# Editing a minibinder against a Pyrococcus furiosus regulatory protein

The target was a regulatory protein from Pyrococcus furiosus.

Target sequence: MIRLRDLVEDKGVLLLIGNPRWLLKILVDKWSREKKVIIFGKLIISPQHPKNVIIHSDIPSSTTDIYPTVIEGYFDRKDIEKERILTFISNNYRKAPVIIYEEKYYFKRAFKSKLCHYLSYIAAYKRETVNFDKIEIFKLENCKIINRSIYIRRL

Starting minibinder: SEKKENEFQELLVKLVKKFPYFSDIKKELRKKFSDDKILNWGLAVFDLYGSDKQFDEFMKWYDSN

Backbone model:
Amino acid sequence: MIRLRDLVEDKGVLLLIGNPRWLLKILVDKWSREKKVIIFGKLIISPQHPKNVIIHSDIPSSTTDIYPTVIEGYFDRKDIEKERILTFISNNYRKAPVIIYEEKYYFKRAFKSKLCHYLSYIAAYKRETVNFDKIEIFKLENCKIINRSIYIRRL
Amino acid sequence: SEKKENEFQELLVKLVKKFPYFSDIKKELRKKFSDDKILNWGLAVFDLYGSDKQFDEFMKWYDSN
């Protein structure tokens, strides 16, 4: 079973797809208890520790950032913006956690992308019914799924 | 709402530090929250903040509901 603590503790890129705001919130809350968390995008969650959450509207361009980082959007961006994000990731993913957050369910596109080689996890949200949500967590090595867990969340 | 979910999270983080056993934590949570809220909101918090024993006991209860 893939633990949520593994997502917090393991280095590499975590790709969140299907608009899993709940999962984003619990990860940000966990990190922001003790350290700064940077979000490149909008504040789409209600953070428990807002003083530790830093919001930037710009695409990341620095290689010196050591804080856990959330980047909102990748696959629908222009190629030049994707390359800037990949450059940021290549310089930072071994230093601190990086999350890519997507509203759309870009599962197949992830495996066809340059991003795939940086992914340690994909967490995919899908509402199953009005009463239940499904969160699938995939552990990756070299663009291959090596482990899978399924969480069913009651609504 | 999100405010109540934030209150739940902060309470549970304190309780996992205070009580070694899930049974005592469950009793305290039931004073303020329904079982549905505890099951729905507790999974992630026990995973991230609980001991292995607290998480395993919560999961036994979770899987039976």
């Amino acid at each position: 079973m893939i633990r949520l603590r593994d997502l917090v503790e393991d280095k590499g890129v975590l790709l969140l797809i299907g608009n899993p705001r709940w999962l984003l919130k619990i990860l940000v809350d966990k990190w922001s208890r003790e350290k700064k968390v940077i979000i490149f995008g909008k504040l789409i969650i209600s953070p428990q520790h807002p003083k530790n959450v830093i919001i930037h509207s710009d695409i990341p361009s620095s290689t010196t950032d050591i804080y856990p980082t959330v980047i909102e959007g990748y696959f629908d961006r222009k190629d030049i913006e994707k390359e800037r994000i990949l450059t940021f990731i290549s310089n930072n993913y071994r230093k601190a956690p990086v999350i890519i957050y997507e509203e759309k369910y870009y599962f197949k596109r992830a495996f066809k992308s340059k991003l795939c080689h940086y992914l340690s996890y994909i967490a995919a949200y899908k509402r199953e019914t009005v009463n239940f949500d499904k969160i699938e967590i995939f552990k990756l090595e070299n663009c291959k799924i090596i482990n899978r867990s399924i969480y069913i969340r009651r609504l | 709402s999100e405010k109540k979910e934030n209150e739940f999270q902060e309470l549970l983080v304190k309780l996992v530090k205070k009580f070694p056993y899930f049974s005592d934590i469950k009793k305290e949570l039931r004073k303020k929250f329904s079982d549905d809220k505890i099951l729905n909101w507790g999974l992630a918090v026990f995973d991230l903040y609980g001991s292995d024993k607290q998480f395993d006991e919560f999961m036994k209860w979770y899987d039976s509901n």

All structures and changes in binding described here were computed, not measured.

## The binder's third helix

Per the model, the binder edit L43A probably enhanced recognition of the target. Leucine had rested against the target's Y151, which alanine only grazed, but the neighbouring binder residue A44 gained a backbone hydrogen bond to Y151. The smaller side chain may have let the helix settle more favorably, although some contacts elsewhere were lost. This design became the current lead.

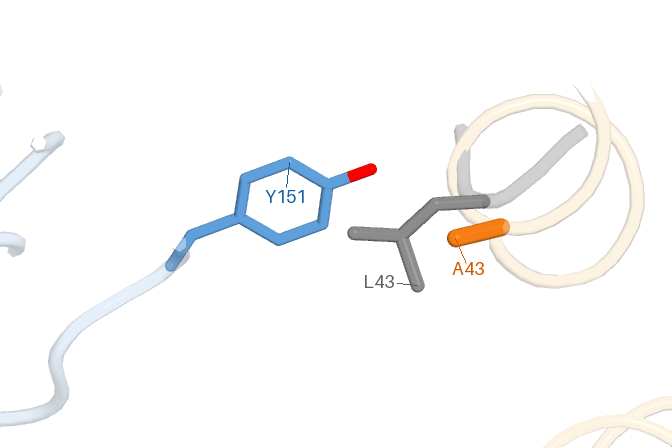
L43A beside the target's Y151, with the old side chain in gray, the new one in orange and the target in blue. Each close-up shows one of several predicted models, with close polar atoms joined by dashes; the text follows the consensus of the predictions, so the two can differ.

For the L39Y variant, predicted binding deteriorated, and the edit was dropped. Leucine had brushed the target's R154, whereas tyrosine found no steady partner on the target. The ring apparently added bulk where the interface had no use for it.

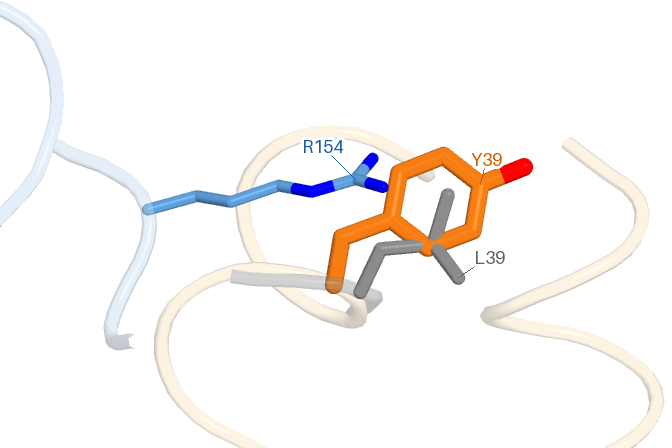
L39Y, shown with the target's R154.

Introducing Y49W was predicted to lower binding sharply, so tyrosine stayed. Both rings lay against the target's K30 and R33, whose long side chains offer a surface for aromatic packing. Farther off, the binder's E5 and A44 lost contact with the target's W22, and the binder's K17 came close to the like-charged R33. The larger ring may have nudged the binder out of position.

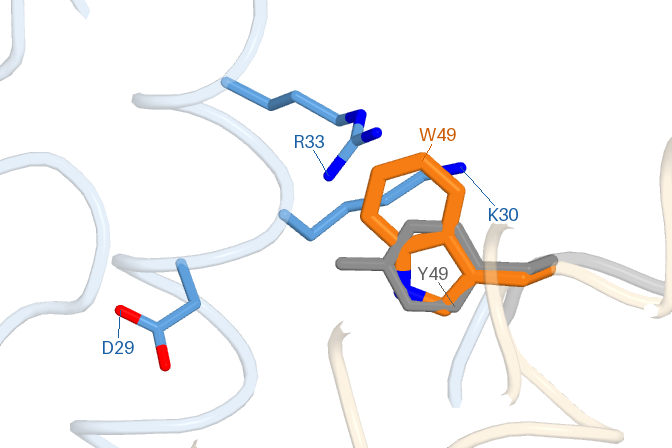
Y49W with the target's D29, K30 and R33.

## The fourth helix and the target's arginines

The modelled complex bearing F55L was likely much looser than with the current lead, and the edit was discarded. Leucine still leaned on the target's R3, as phenylalanine had, though the binder's E5 and A44 again let go of the target's W22. A flat aromatic face can stack against arginine's charged group, an interaction that leucine presumably could not replace.

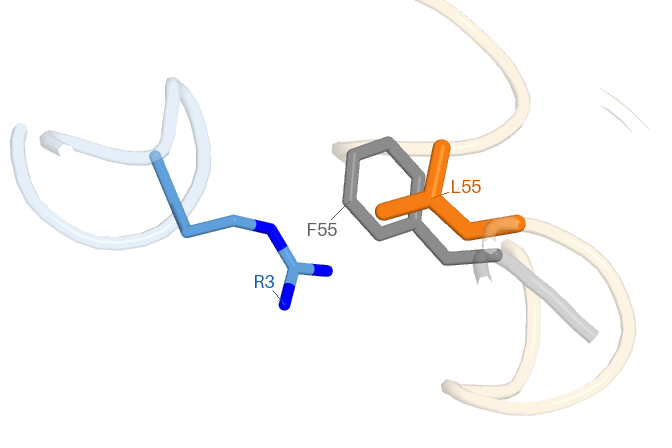
F55L next to the target's R3.

The model said Y62R strengthened the interface. Tyrosine had packed against the target's R154 and hydrogen bonded to it. Arginine kept the packing and bonded instead to the backbone of the target's I152. This put like charges close together, but reaching the strand's backbone with a long hydrogen bond donor seems to have outweighed that cost. The current lead now carried L43A and Y62R.

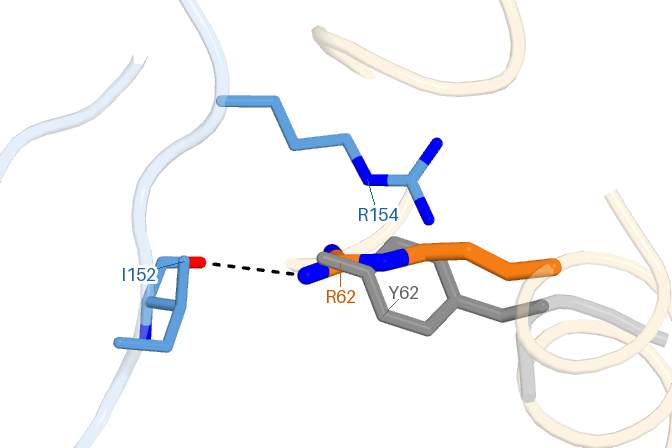
Y62R with the target's I152 and R154.

## The first helix

According to the model, N6Y probably impaired recognition of the target, and it was not kept. Asparagine had hydrogen bonded to the target's K25 and Q48, while tyrosine merely rested against Q48. The nearby binder residues E2 and E5 also lost their respective contacts with the target's K25 and W22. A compact amide appeared to fit this polar patch better than a large ring.

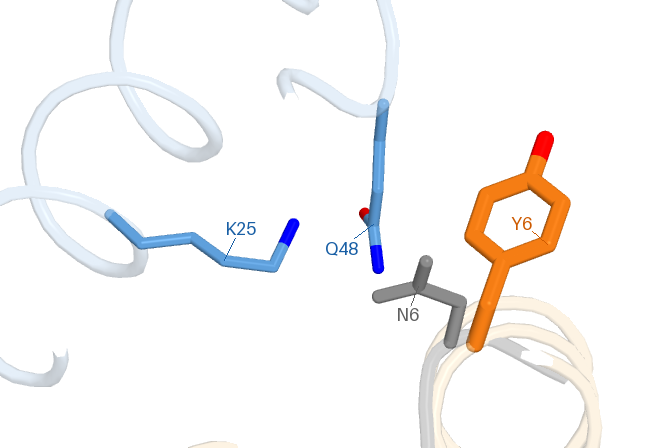
N6Y beside the target's K25 and Q48.

For the V13N variant, computed binding deteriorated greatly, so valine remained. Valine had nestled against the target's R33, which asparagine hardly reached, and contacts shifted elsewhere too. Arginine has a hydrocarbon stem beneath its charged tip, and a small polar group was probably a poor partner for it.

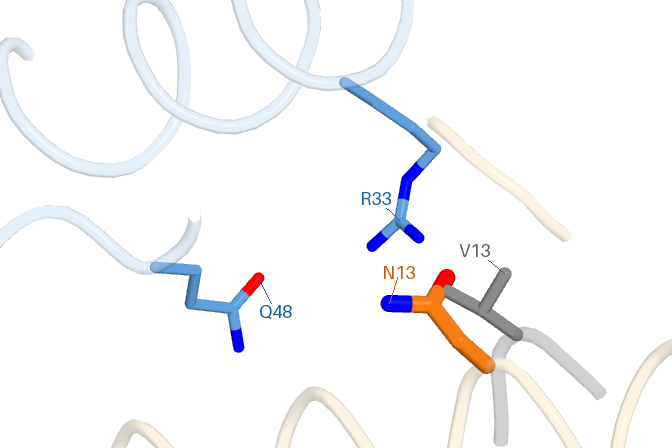
V13N with the target's R33 and Q48.

## The third and fourth helices and their connecting loop

Introducing R62I was expected to lower binding substantially, and the edit was set aside. Isoleucine made no lasting contact with the target, giving up both the hydrogen bond to the I152 backbone and the packing against R154. This branched, nonpolar side chain could not donate that bond and was probably too short to span the gap.

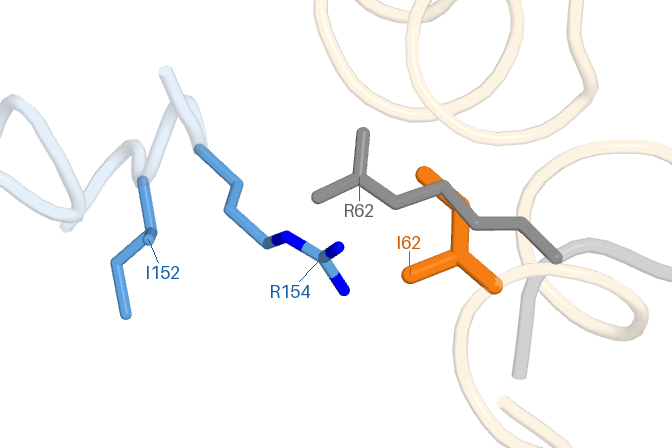
R62I, shown with the target's I152 and R154.

With F46H, the predicted complex was likely far looser than with the current lead, which stayed in place. Phenylalanine, in the third helix, had only skimmed the target's R3 and R5, and histidine skimmed R5 alone. The contacts did little to explain so large an effect. One possibility is that the hydrophobic ring supported the binder's own fold.

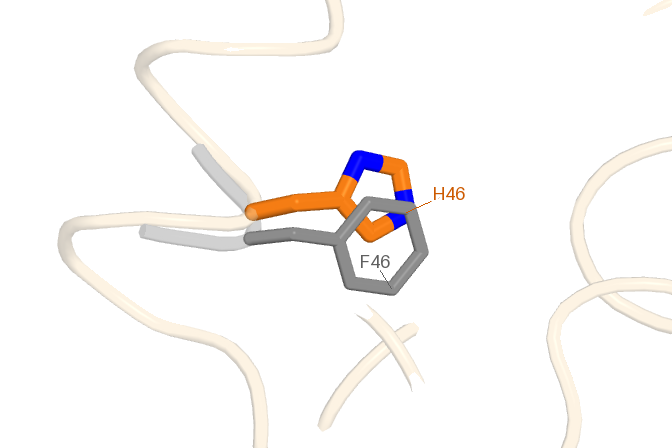
Close-up of the binder edit F46H.

The model said G50L greatly weakened the interface, so glycine was retained. This loop position kept its backbone hydrogen bond to the target's R5, yet contacts moved along the third helix, where A44 lost its bond to the target's Y151. Glycine allows backbone angles that other residues resist, so leucine may have strained the turn between the helices.

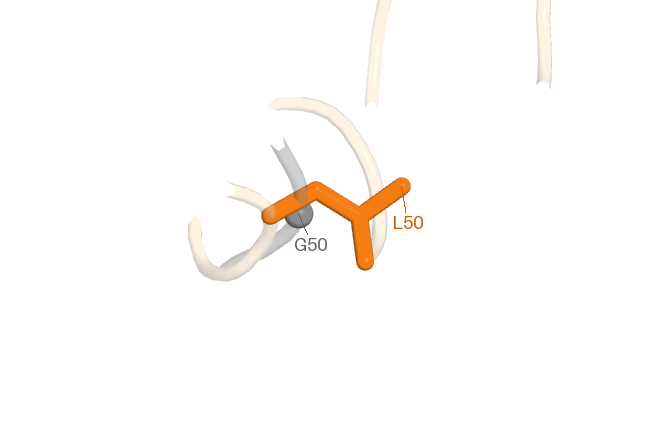
Close-up of the binder edit G50L.

## Back along the first helix

Per the model, V13Y probably left recognition of the target intact. Tyrosine lay against the target's R33 just as valine had. Taken with V13N, this suggested that a nonpolar packing surface mattered more here than exact size. With no clear gain, the current lead kept valine.

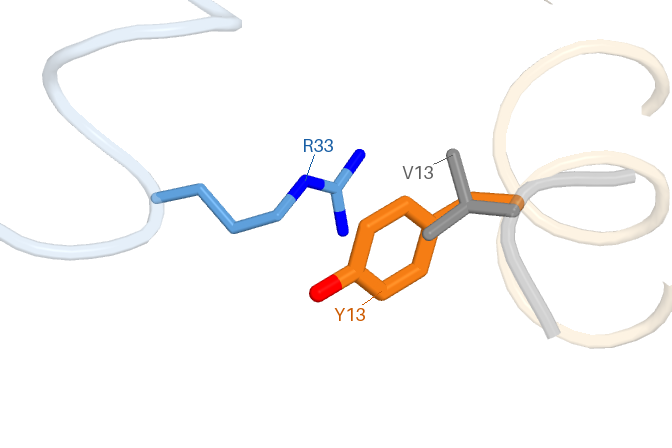
V13Y next to the target's R33.

For the N6K variant, modelled binding declined, and asparagine stayed. Like tyrosine before it, lysine remained against the target's Q48 but lost the hydrogen bonds to K25 and Q48. Its positive charge may have been unwelcome near K25, though the missing bonds were the simpler explanation for both designs.

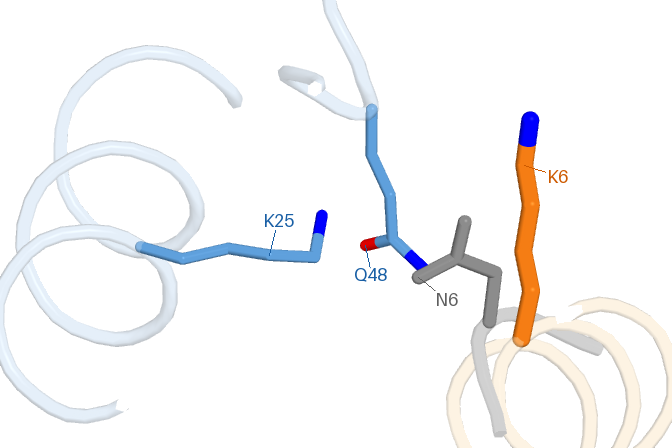
N6K with the target's K25 and Q48.

## Around the ends of the target chain

Introducing F55K was predicted to lower binding steeply, and the edit was not carried forward. Phenylalanine had covered the target's M1 and R3, while lysine made only glancing contact with R3. Salt bridges also disappeared between the binder's D47 and the target's R3, and between the binder's D52 and the target's R5. As with F55L, losing the ring probably hurt, and the added positive charge may have disturbed those pairings.

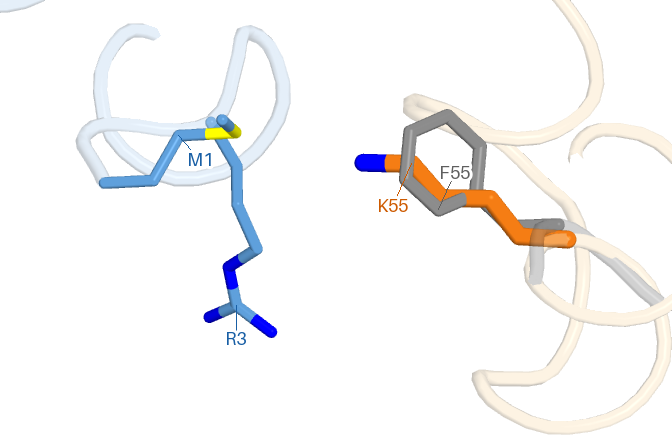
F55K beside the target's M1 and R3.

The computed complex bearing G50Q was likely much looser than with the current lead, so glycine stayed again. Glycine's backbone had bonded to the target's R5, but the glutamine design could not be placed reliably, leaving its contacts unknown. The result was at least consistent with a loop that needed glycine's flexibility.

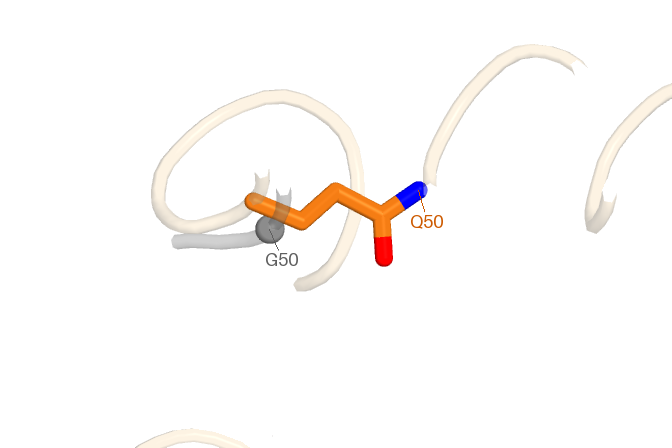
Close-up of the binder edit G50Q.

The model said F46Y weakened the interface, and phenylalanine was kept. Either ring made only faint contact with the target's R3 and R5, so the contacts offered no explanation. The penalty was smaller than for histidine, as might be expected if the position preferred a hydrophobic ring and tyrosine was the closer substitute.

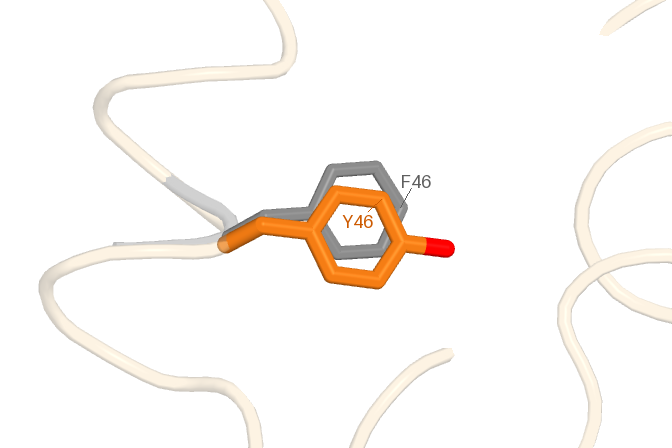
Close-up of the binder edit F46Y.

By the model's account, R62L probably impaired recognition of the target, so arginine remained. Leucine preserved the packing against the target's R154 but lost the hydrogen bond to the I152 backbone. That remaining contact may explain why it suffered less than isoleucine. In neither design did removing the like charge make up for what was lost.

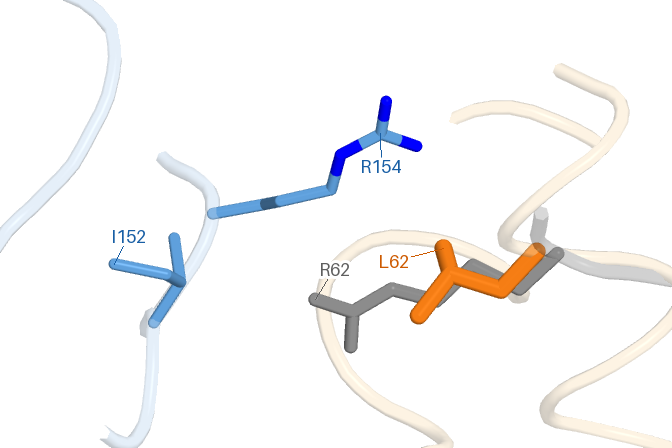
R62L with the target's I152 and R154.

## What this target wants from a binder

The best design overall carried L43A and Y62R, and its predicted binding was far better than that of the starting minibinder.

Final sequence: SEKKENEFQELLVKLVKKFPYFSDIKKELRKKFSDDKILNWGAAVFDLYGSDKQFDEFMKWRDSN

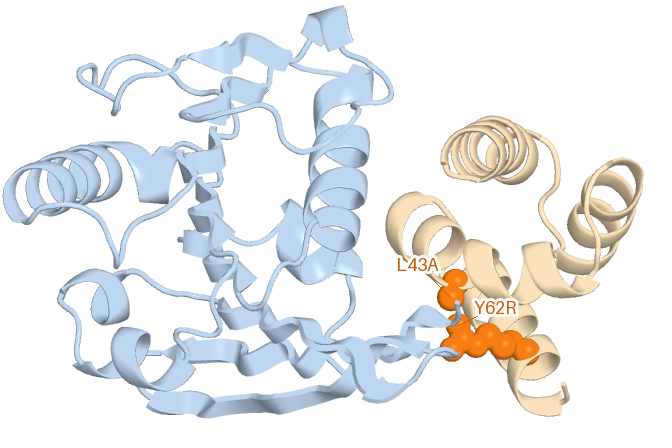
The whole final complex, with the target in pale blue, the binder in pale orange and the side chains changed by L43A and Y62R as orange spheres.

Along the target's Y151 to R154 strand, the predictions favored a small side chain at binder position 43 and a long hydrogen bond donor at 62, where arginine reached the backbone despite the positive charge nearby. Near the target's M1, R3 and R5, they favored phenylalanine at 55 and glycine in the loop at 50. Phenylalanine was also preferred at 46, although it had little direct contact. The binder's D47 and D52 supplied salt bridges to these arginines, and its L48 sat against the target's L4 and I26, but none of these positions was edited.

On the binder's first helix, the predictions favored asparagine at 6 for bonding to the target's K25 and Q48, and valine or tyrosine at 13 for packing against its R33. At binder position 49, which met the same arginine, tyrosine was preferred to tryptophan.

The predictions argued against extra bulk at 39, 49 or 50, a small polar residue at 13, more polar rings at 46, losing the ring at 55, and giving up the hydrogen bonds at 6 or 62.